A nanobody against Protein C10 of Bemisia tabaci

The nanobody covers a largely helical surface of Protein C10 from Bemisia tabaci, where methionine, leucine and phenylalanine side chains form a nonpolar patch bordered by basic residues, glutamines and a loop near the C terminus.

Target sequence: MGDSSTFDVETAKAALMDILEAFEKHEQAPKLEQAKKNCGNDMLKTMQYVFPILVQIQMDVIKKYGFSDDRKGIVQFTQEIKVLEQEDETIMNLHGQIRSYFMPPINITNEALL

Starting nanobody: QVQLVETGGGSVQAGDSLTLSCAASERTFSTVFMGWYRQVPGKEREPVAALIVELGLTNYADSVEGRFTISRDNAKNTMYLRMSSLKPEDTAVYYCAALLEDGSGTITRYWGQGTQVTVSS

In silico complex, binder last:
């Protein structure tokens, strides 16, 4: 009734898809790819060296959706997504894909090397 | 000189709950990331749970999802891992880890000493 200007489900899906596309196509995507390669499955290195690049790309995208392009804007965007993902499975899936850039798969690889 | 101190380990029966705590000694650094890892003898240390502090985002290993919960005290110096429905396979040394950002923007990795968790069938 008074919420037509709020960040809604369809806009949130578009924003999340734009972020995932930007991880591949942003001007910093080659730097992101090199950092991921250097860090491998090491989650702490990933957070130290990959995470800042991911955040910068996200800030560039979310400003198109009315969020400030700083740390405050990222926090506000993430809080909006966390509310919506509890009621929309597509948002939950898309947000999960973004999270996977920070958390390499855990259960599969160690046995293969020994 | 940042120190991470783990507490709460011990021996329990399958199906029991335990809560691990991790406290950081320094308050002047910004905490970027906190997480829990575990290590079984003869295997590499593996991530269990992670918290990206600024975003309030959590992630879990598939083997513990739904059973373990990572959380942080509002005072921002203590992280917890609530472990419920424990299985013998959860037996390991549990380490907390943190990434702290100093005033110059440098991010440094810190490890705790580890605390033993033993789950008997």
């Amino acid at each position: 009734m008074g919420d037509s200007s709020t960040f809604d489900v369809e806009t949130a899906k578009a924003a999340l898809m734009d972020i995932l596309e930007a991880f591949e196509k942003h001007e910093q995507a080659p730097k992101l790819e090199q950092a991921k390669k250097n860090c491998g499955n090491d989650m702490l290195k990933t957070m130290q060296y990959v995470f800042p690049i991911l955040v910068q790309i996200q800030m560039d995208v979310i400003k198109k959706y009315g969020f400030s392009d700083d740390r405050k804007g990222i926090v506000q965007f993430t809080q909006e997504i966390k509310v919506l993902e509890q009621e929309d499975e597509t948002i939950m899936n898309l947000h999960g894909q973004i999270r996977s850039y920070f958390m390499p798969p855990i259960n599969i690889t160690n046995e293969a090397l020994l | 000189q940042v120190q991470l101190v783990e507490t709460g380990g011990g021996s329990v029966q399958a199906g029991d709950s335990l809560t691990l705590s991790c406290a950081a000694s320094e308050r002047t650094f910004s905490t970027v990331f906190m997480g829990w890892y575990r290590q079984v003898p003869g295997k590499e240390r593996e991530p269990v749970a992670a918290l990206i502090v600024e975003l309030g985002l959590t992630n879990y290993a598939d083997s513990v999802e739904g059973r373990f919960t990572i959380s942080r005290d509002n005072a921002k110096n203590t992280m917890y891992l609530r472990m419920s429905s424990l299985k013998p396979e959860d037996t390991a040394v549990y380490y907390c880890a943190a990434l702290l950002e100093d005033g110059s923007g440098t991010i440094t990795r810190y490890w705790g000493q580890g605390t033993q968790v033993t789950v008997s069938s």

Numbering is sequential along each chain, not by an antibody convention. At the outset, the binder's CDR2 lies against target F51, R71, K82 and F102, while CDR1, CDR3 and the framework surround target M43, L44 and M47. All structures and outcomes are computed, not measured, with each change judged by the quality of its predicted interface. Every mutant is made from, and compared with, the best design so far, called the incumbent.

(1) Through L51T, G56E and L57I in CDR2, the binder's predicted affinity rises sharply. The glycine offered target K82 only a backbone hydrogen bond, whereas the glutamate forms a salt bridge with it and a hydrogen bond to Q79. Residue 57 leaves target T78 and K82 for F102 and M103, keeping R99, and the threonine grazes M103. Binder N59 also gains a hydrogen bond to the target loop. Charge pairing and nonpolar packing plausibly both help, and this mutant becomes the incumbent.

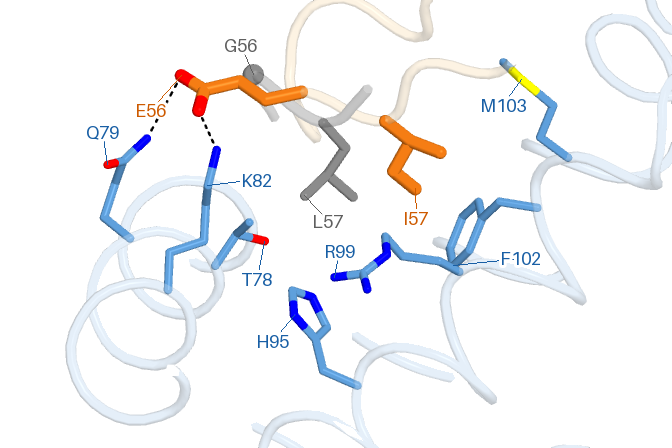
L57I and G56E near target Q79, K82, R99, F102 and M103, with old side chains gray, new ones orange and target residues blue. The close-ups each come from a single predicted structure, whose polar contacts are dashed; the text follows the consensus of the predictions, so the two can differ.

(2) With E54D and L55N in CDR2, the modelled association deteriorates greatly. The glutamate paired with target R71 and the leucine lay against F102, but the mutant cannot be placed reliably. A shorter acid and a polar amide beside an aromatic ring are both possible causes.

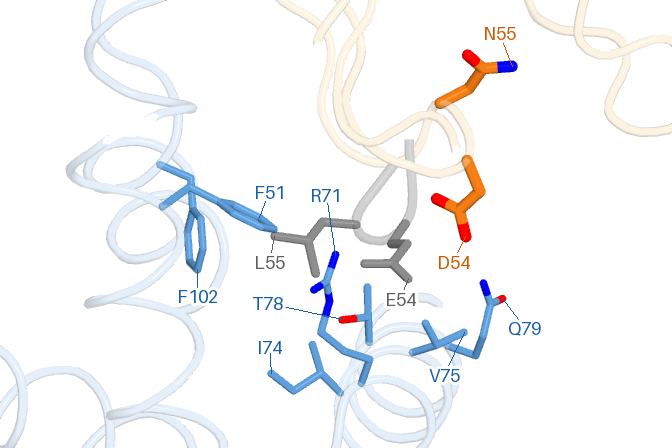
E54D and L55N, overlaid on the incumbent's pose, near target F51, R71 and F102.

(3) The mutant carrying V32I in CDR1 and R109S in CDR3 is predicted to be the stronger binder. Isoleucine keeps the valine's contact with target F51 and offers it more nonpolar surface. Serine gives up the arginine's hydrogen bond to target Q48 and most of its contact with L44, so the contacts do not readily explain the gain. Both changes are carried forward.

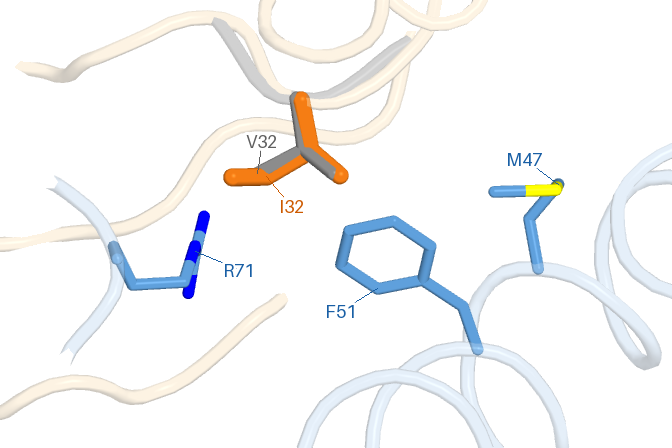
V32I near target M47, F51 and R71.

(4) After E56D in CDR2 and A97P in CDR3, the binder likely binds as before. Aspartate retains the salt bridge to target K82 but loses the hydrogen bond to Q79, suggesting that the charge matters more. Proline only brushes target L44, against which alanine rested. The incumbent stays.

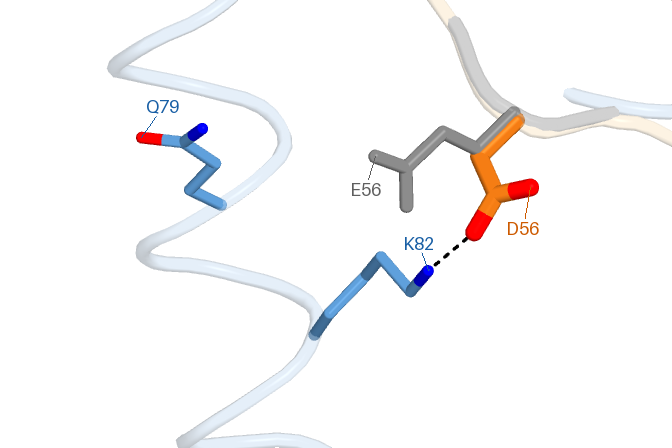
E56D beside target Q79 and K82.

(5) For I52F and N59I in CDR2, the prediction is a large loss in affinity. The isoleucine sat among target M47, F51, F102 and M103, and the asparagine hydrogen-bonded to the backbone of M103 and P104. No dependable complex emerges. A ring may crowd the first site, and an isoleucine side chain cannot supply those bonds at the second.

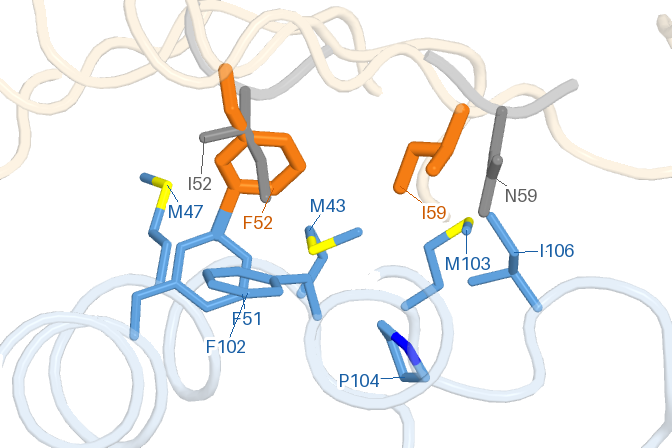
N59I and I52F among target M47, F51, F102, M103 and P104.

(6) With I57E in CDR2 and L99W in CDR3, the binder is expected to grip the target far worse. The isoleucine lay on target R99 and F102, the leucine on L44, M47 and Q48, and the mutant's placement is uncertain. A charge beside the phenylalanine, or a bulky indole against the helix, could be responsible.

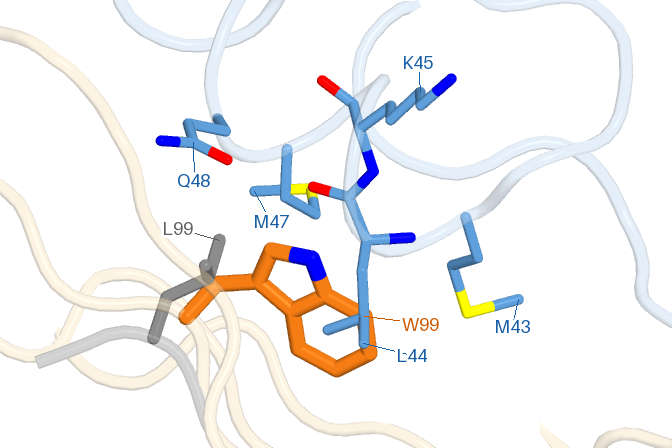
L99W, overlaid on the incumbent's pose, near target L44, M47 and Q48.

(7) Through T51Y and I57V in CDR2, with L99W and E101W in CDR3, predicted affinity falls steeply. No credible binding mode remains. Tryptophan cannot replace the glutamate's salt bridge to target R71, valine offers less surface to F102, and tyrosine adds bulk where threonine grazed M103. The recurrence of L99W casts suspicion on it without isolating it.

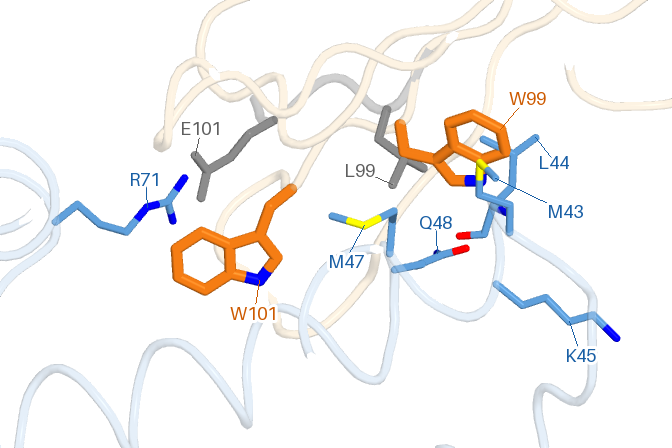
L99W and E101W, overlaid on the incumbent's pose, near target L44, M47, Q48 and R71.

(8) With F29L and F33V in CDR1 and T51L in CDR2, the computed association weakens severely, leaving no trustworthy complex. Binder F29 had no stable contact and T51 very little, but F33 spanned target M43, L44, M47 and M103. Shrinking that ring, which suits flexible methionine side chains, is the likeliest cause.

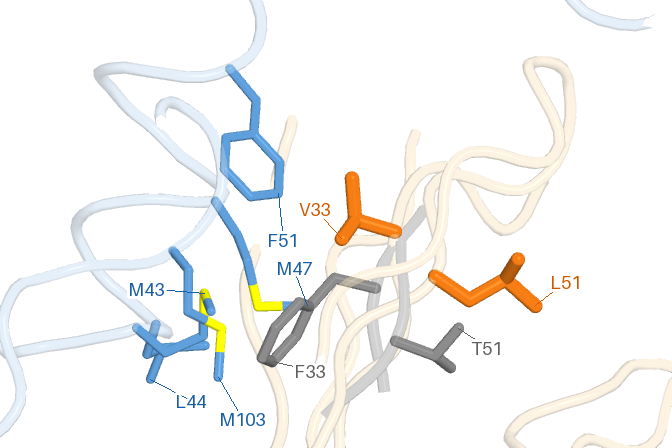
F33V and T51L near target M43, L44, M47 and M103.

(9) The mutant carrying I32L in CDR1 and L99I in CDR3 is predicted to be much the weaker binder. Its position on the target is unresolved. Both changes preserve size and hydrophobicity, so branching presumably matters, either against target F51 for residue 32 or against L44, M47 and Q48 for residue 99.

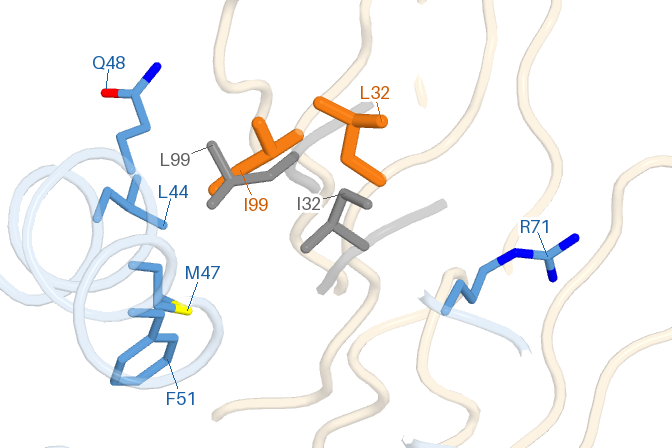
L99I and I32L near target L44, M47, Q48 and F51.

(10) After F29L in CDR1 and L55F in CDR2, the binder is expected to bind more loosely. Residue 29 makes no lasting contact in either form. The new ring reaches target F51, V55 and I74 as well as the leucine's partner, F102. These added contacts do not explain the decline, which might reflect crowding or an altered CDR1.

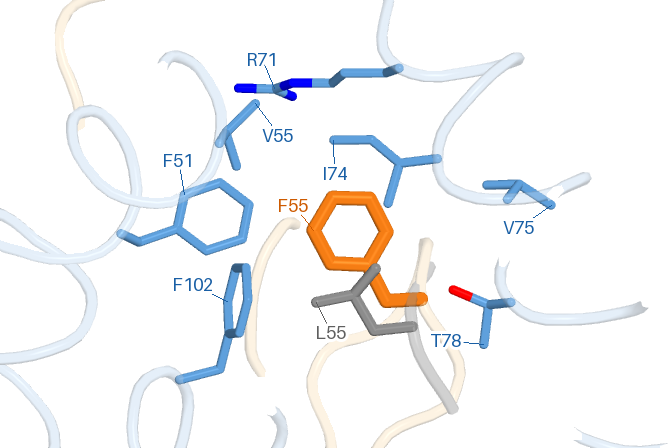
L55F among target F51, V55, I74 and F102.

(11) For E54D in CDR2 and L99I in CDR3, the modelling indicates a large loss in affinity. Aspartate preserves both the salt bridge to target R71 and the contact with V75. Isoleucine keeps target M47 but loses L44 and Q48, and binder I107 loses its backbone hydrogen bond to Q48. This points to residue 99, where branching close to the backbone may fit poorly.

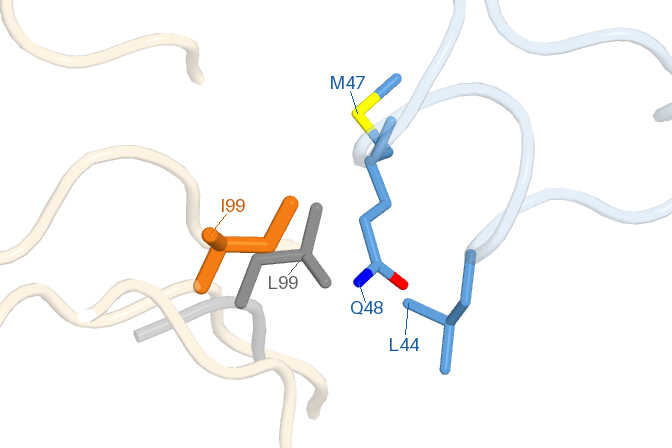
L99I beside target L44, M47 and Q48.

(12) With F33M in CDR1, E54L in CDR2 and E101G in CDR3, the predicted grip is far worse, and the complex is poorly defined. Both acids that paired with target R71 are gone, and a flexible chain replaces the ring on target M43, L44, M47 and M103. Either loss might suffice.

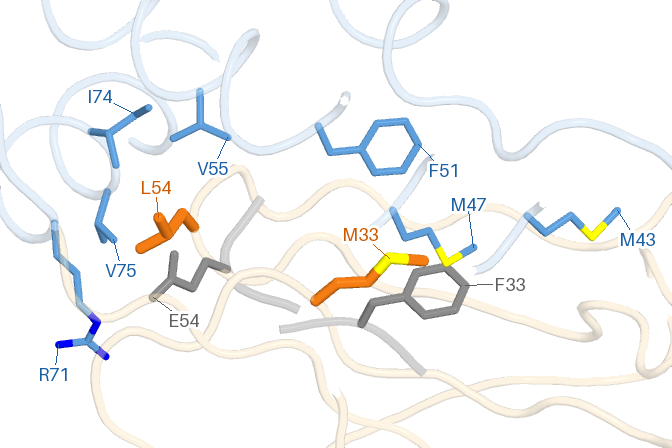
F33M and E54L near target M43, M47, R71 and V75.

(13) Through F33V in CDR1, T51L in CDR2, and G103S and I107L in CDR3, computed affinity drops markedly. The mutant finds no convincing orientation. Binder G103 had no regular contact, and I107 bonded to target Q48 through its backbone. The first two changes repeat those of mutant 8, again implicating the lost ring over the target's methionines.

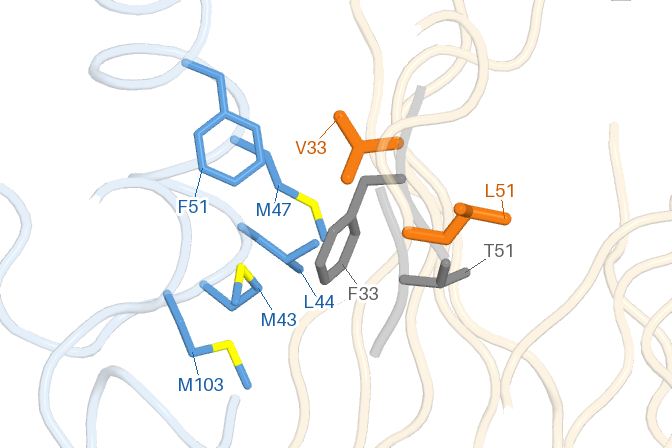
F33V and T51L beside target M43, L44, M47 and M103.

(14) With M34V in CDR1 and I107M in CDR3, the modelled association improves. Methionine 107 keeps the backbone hydrogen bond to target Q48 and extends to F51, although binder L99 loses touch with target L44. Residue 34 makes no stable contact before or after, so any effect is probably indirect. This mutant becomes the incumbent.

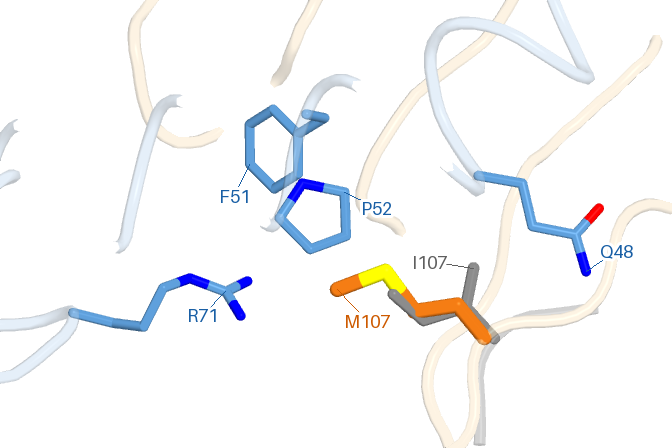
I107M near target Q48, F51 and P52.

(15) The mutant carrying F33L in CDR1, A50G and L55A in CDR2, and S109M in CDR3 is predicted to be far weaker. It cannot be positioned with confidence. The first three changes remove nonpolar surface from the target's methionines and F102, probably more than a longer side chain near target L44 can repay.

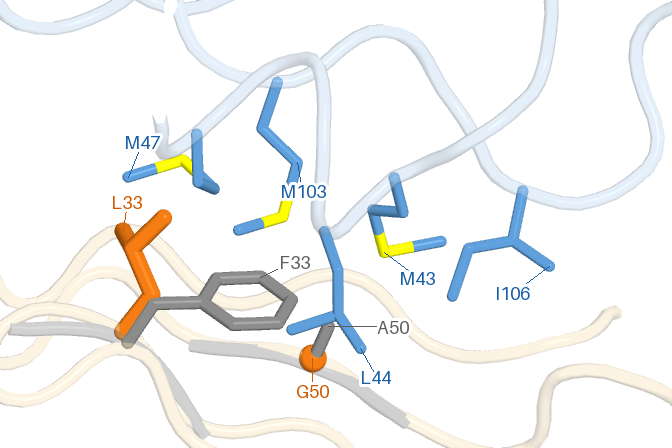
F33L and A50G, overlaid on the incumbent's pose, near target M43, M47 and M103.

(16) After T31I in CDR1, T51R in CDR2, and M107I and S109R in CDR3, the binder is expected to bind more tightly. Where serine met only target L44, arginine lies along L44, K45 and Q48 and hydrogen-bonds to Q48. Residue 107 gives up target F51 but keeps its backbone bond, and binder L99 regains target L44. Residue 31 still lacks stable contacts, and residue 51 still only grazes target M103. All four changes are kept, though arginine cannot take sole credit, since mutant 3 improved while losing it.

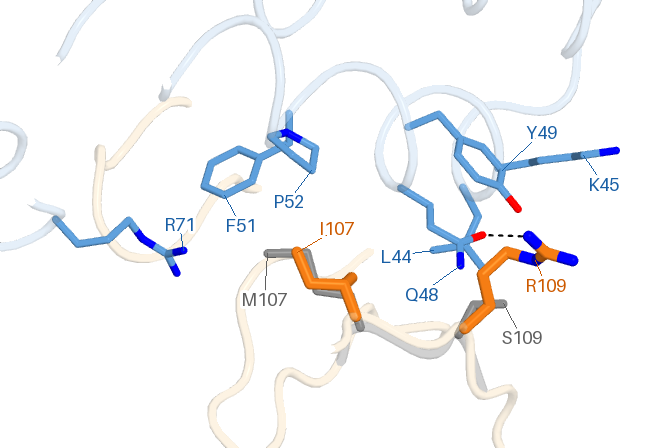
S109R and M107I near target L44, K45, Q48 and F51.

(17) For A98K and I107V in CDR3, the forecast is a large loss in affinity. Lysine loses the alanine's faint contact with target L44, and valine loses the backbone hydrogen bond to Q48. Binder R109 no longer lies along target K45 and Q48, although binder Y37 gains L44. Since a backbone bond needs no particular side chain, a disturbed CDR3 conformation is a reasonable inference.

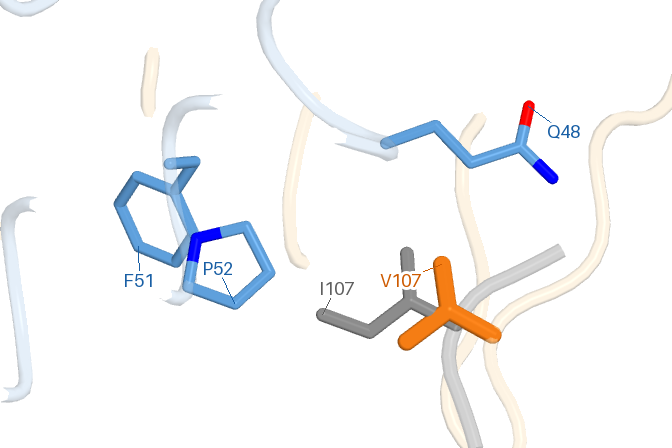
I107V near target Q48, F51 and P52.

(18) With L99G and R109G in CDR3, the modelled grip is far worse. The glycines abandon nearly all contact with target L44, K45, M47 and Q48. The binder shifts, its F33 leaving target M103 and its N59 losing both hydrogen bonds to the target loop. These CDR3 side chains may therefore help position the whole interface.

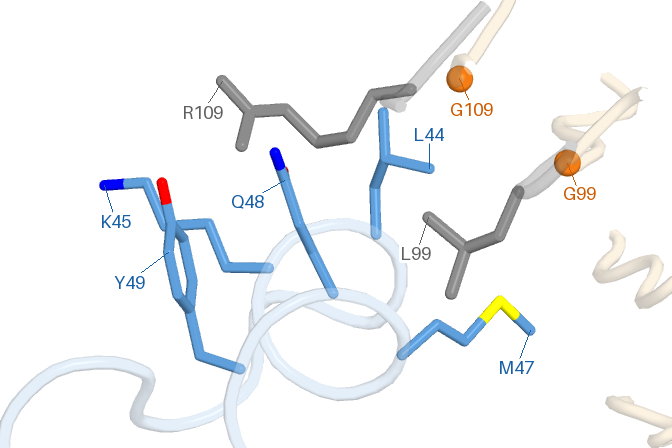
R109G and L99G near target L44, K45, M47 and Q48.

The best design overall is mutant 16, which is predicted to bind far better than the starting nanobody and forms a confidently modelled interface. Its net changes are T31I, V32I, M34V, L51R, G56E and L57I.

Final nanobody: QVQLVETGGGSVQAGDSLTLSCAASERTFSIIFVGWYRQVPGKEREPVAARIVELEITNYADSVEGRFTISRDNAKNTMYLRMSSLKPEDTAVYYCAALLEDGSGTITRYWGQGTQVTVSS

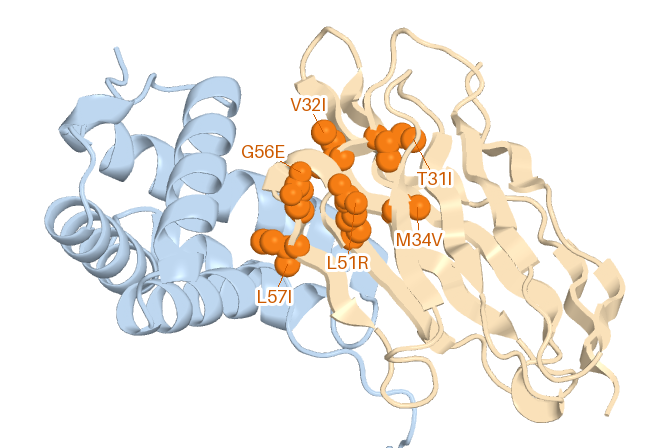
The final complex, with the target pale blue, the binder pale orange and side chains that differ from the start as orange spheres.

The predictions favor a closely fitted nonpolar core: binder F33 over target M43, L44, M47 and M103, binder L99 against target L44, M47 and Q48, and aliphatic side chains at binder positions 32, 52, 55 and 57 around target F51 and F102. Every mutant that replaces F33 or L99 fares much worse, although always alongside other changes.

At the rim, they favor acids at binder positions 54 and 101 facing target R71, and either glutamate or aspartate at 56 facing target K82. They also favor binder N59 bonded to the target loop's backbone, and a CDR3 that holds target Q48 through the backbone of residue 107, whether isoleucine or methionine. Arginine at 109 suits that glutamine, though serine is tolerated. On these predictions, a designer should avoid shrinking, enlarging or rebranching the core side chains, making them polar, or removing the acids that face the target's basic residues.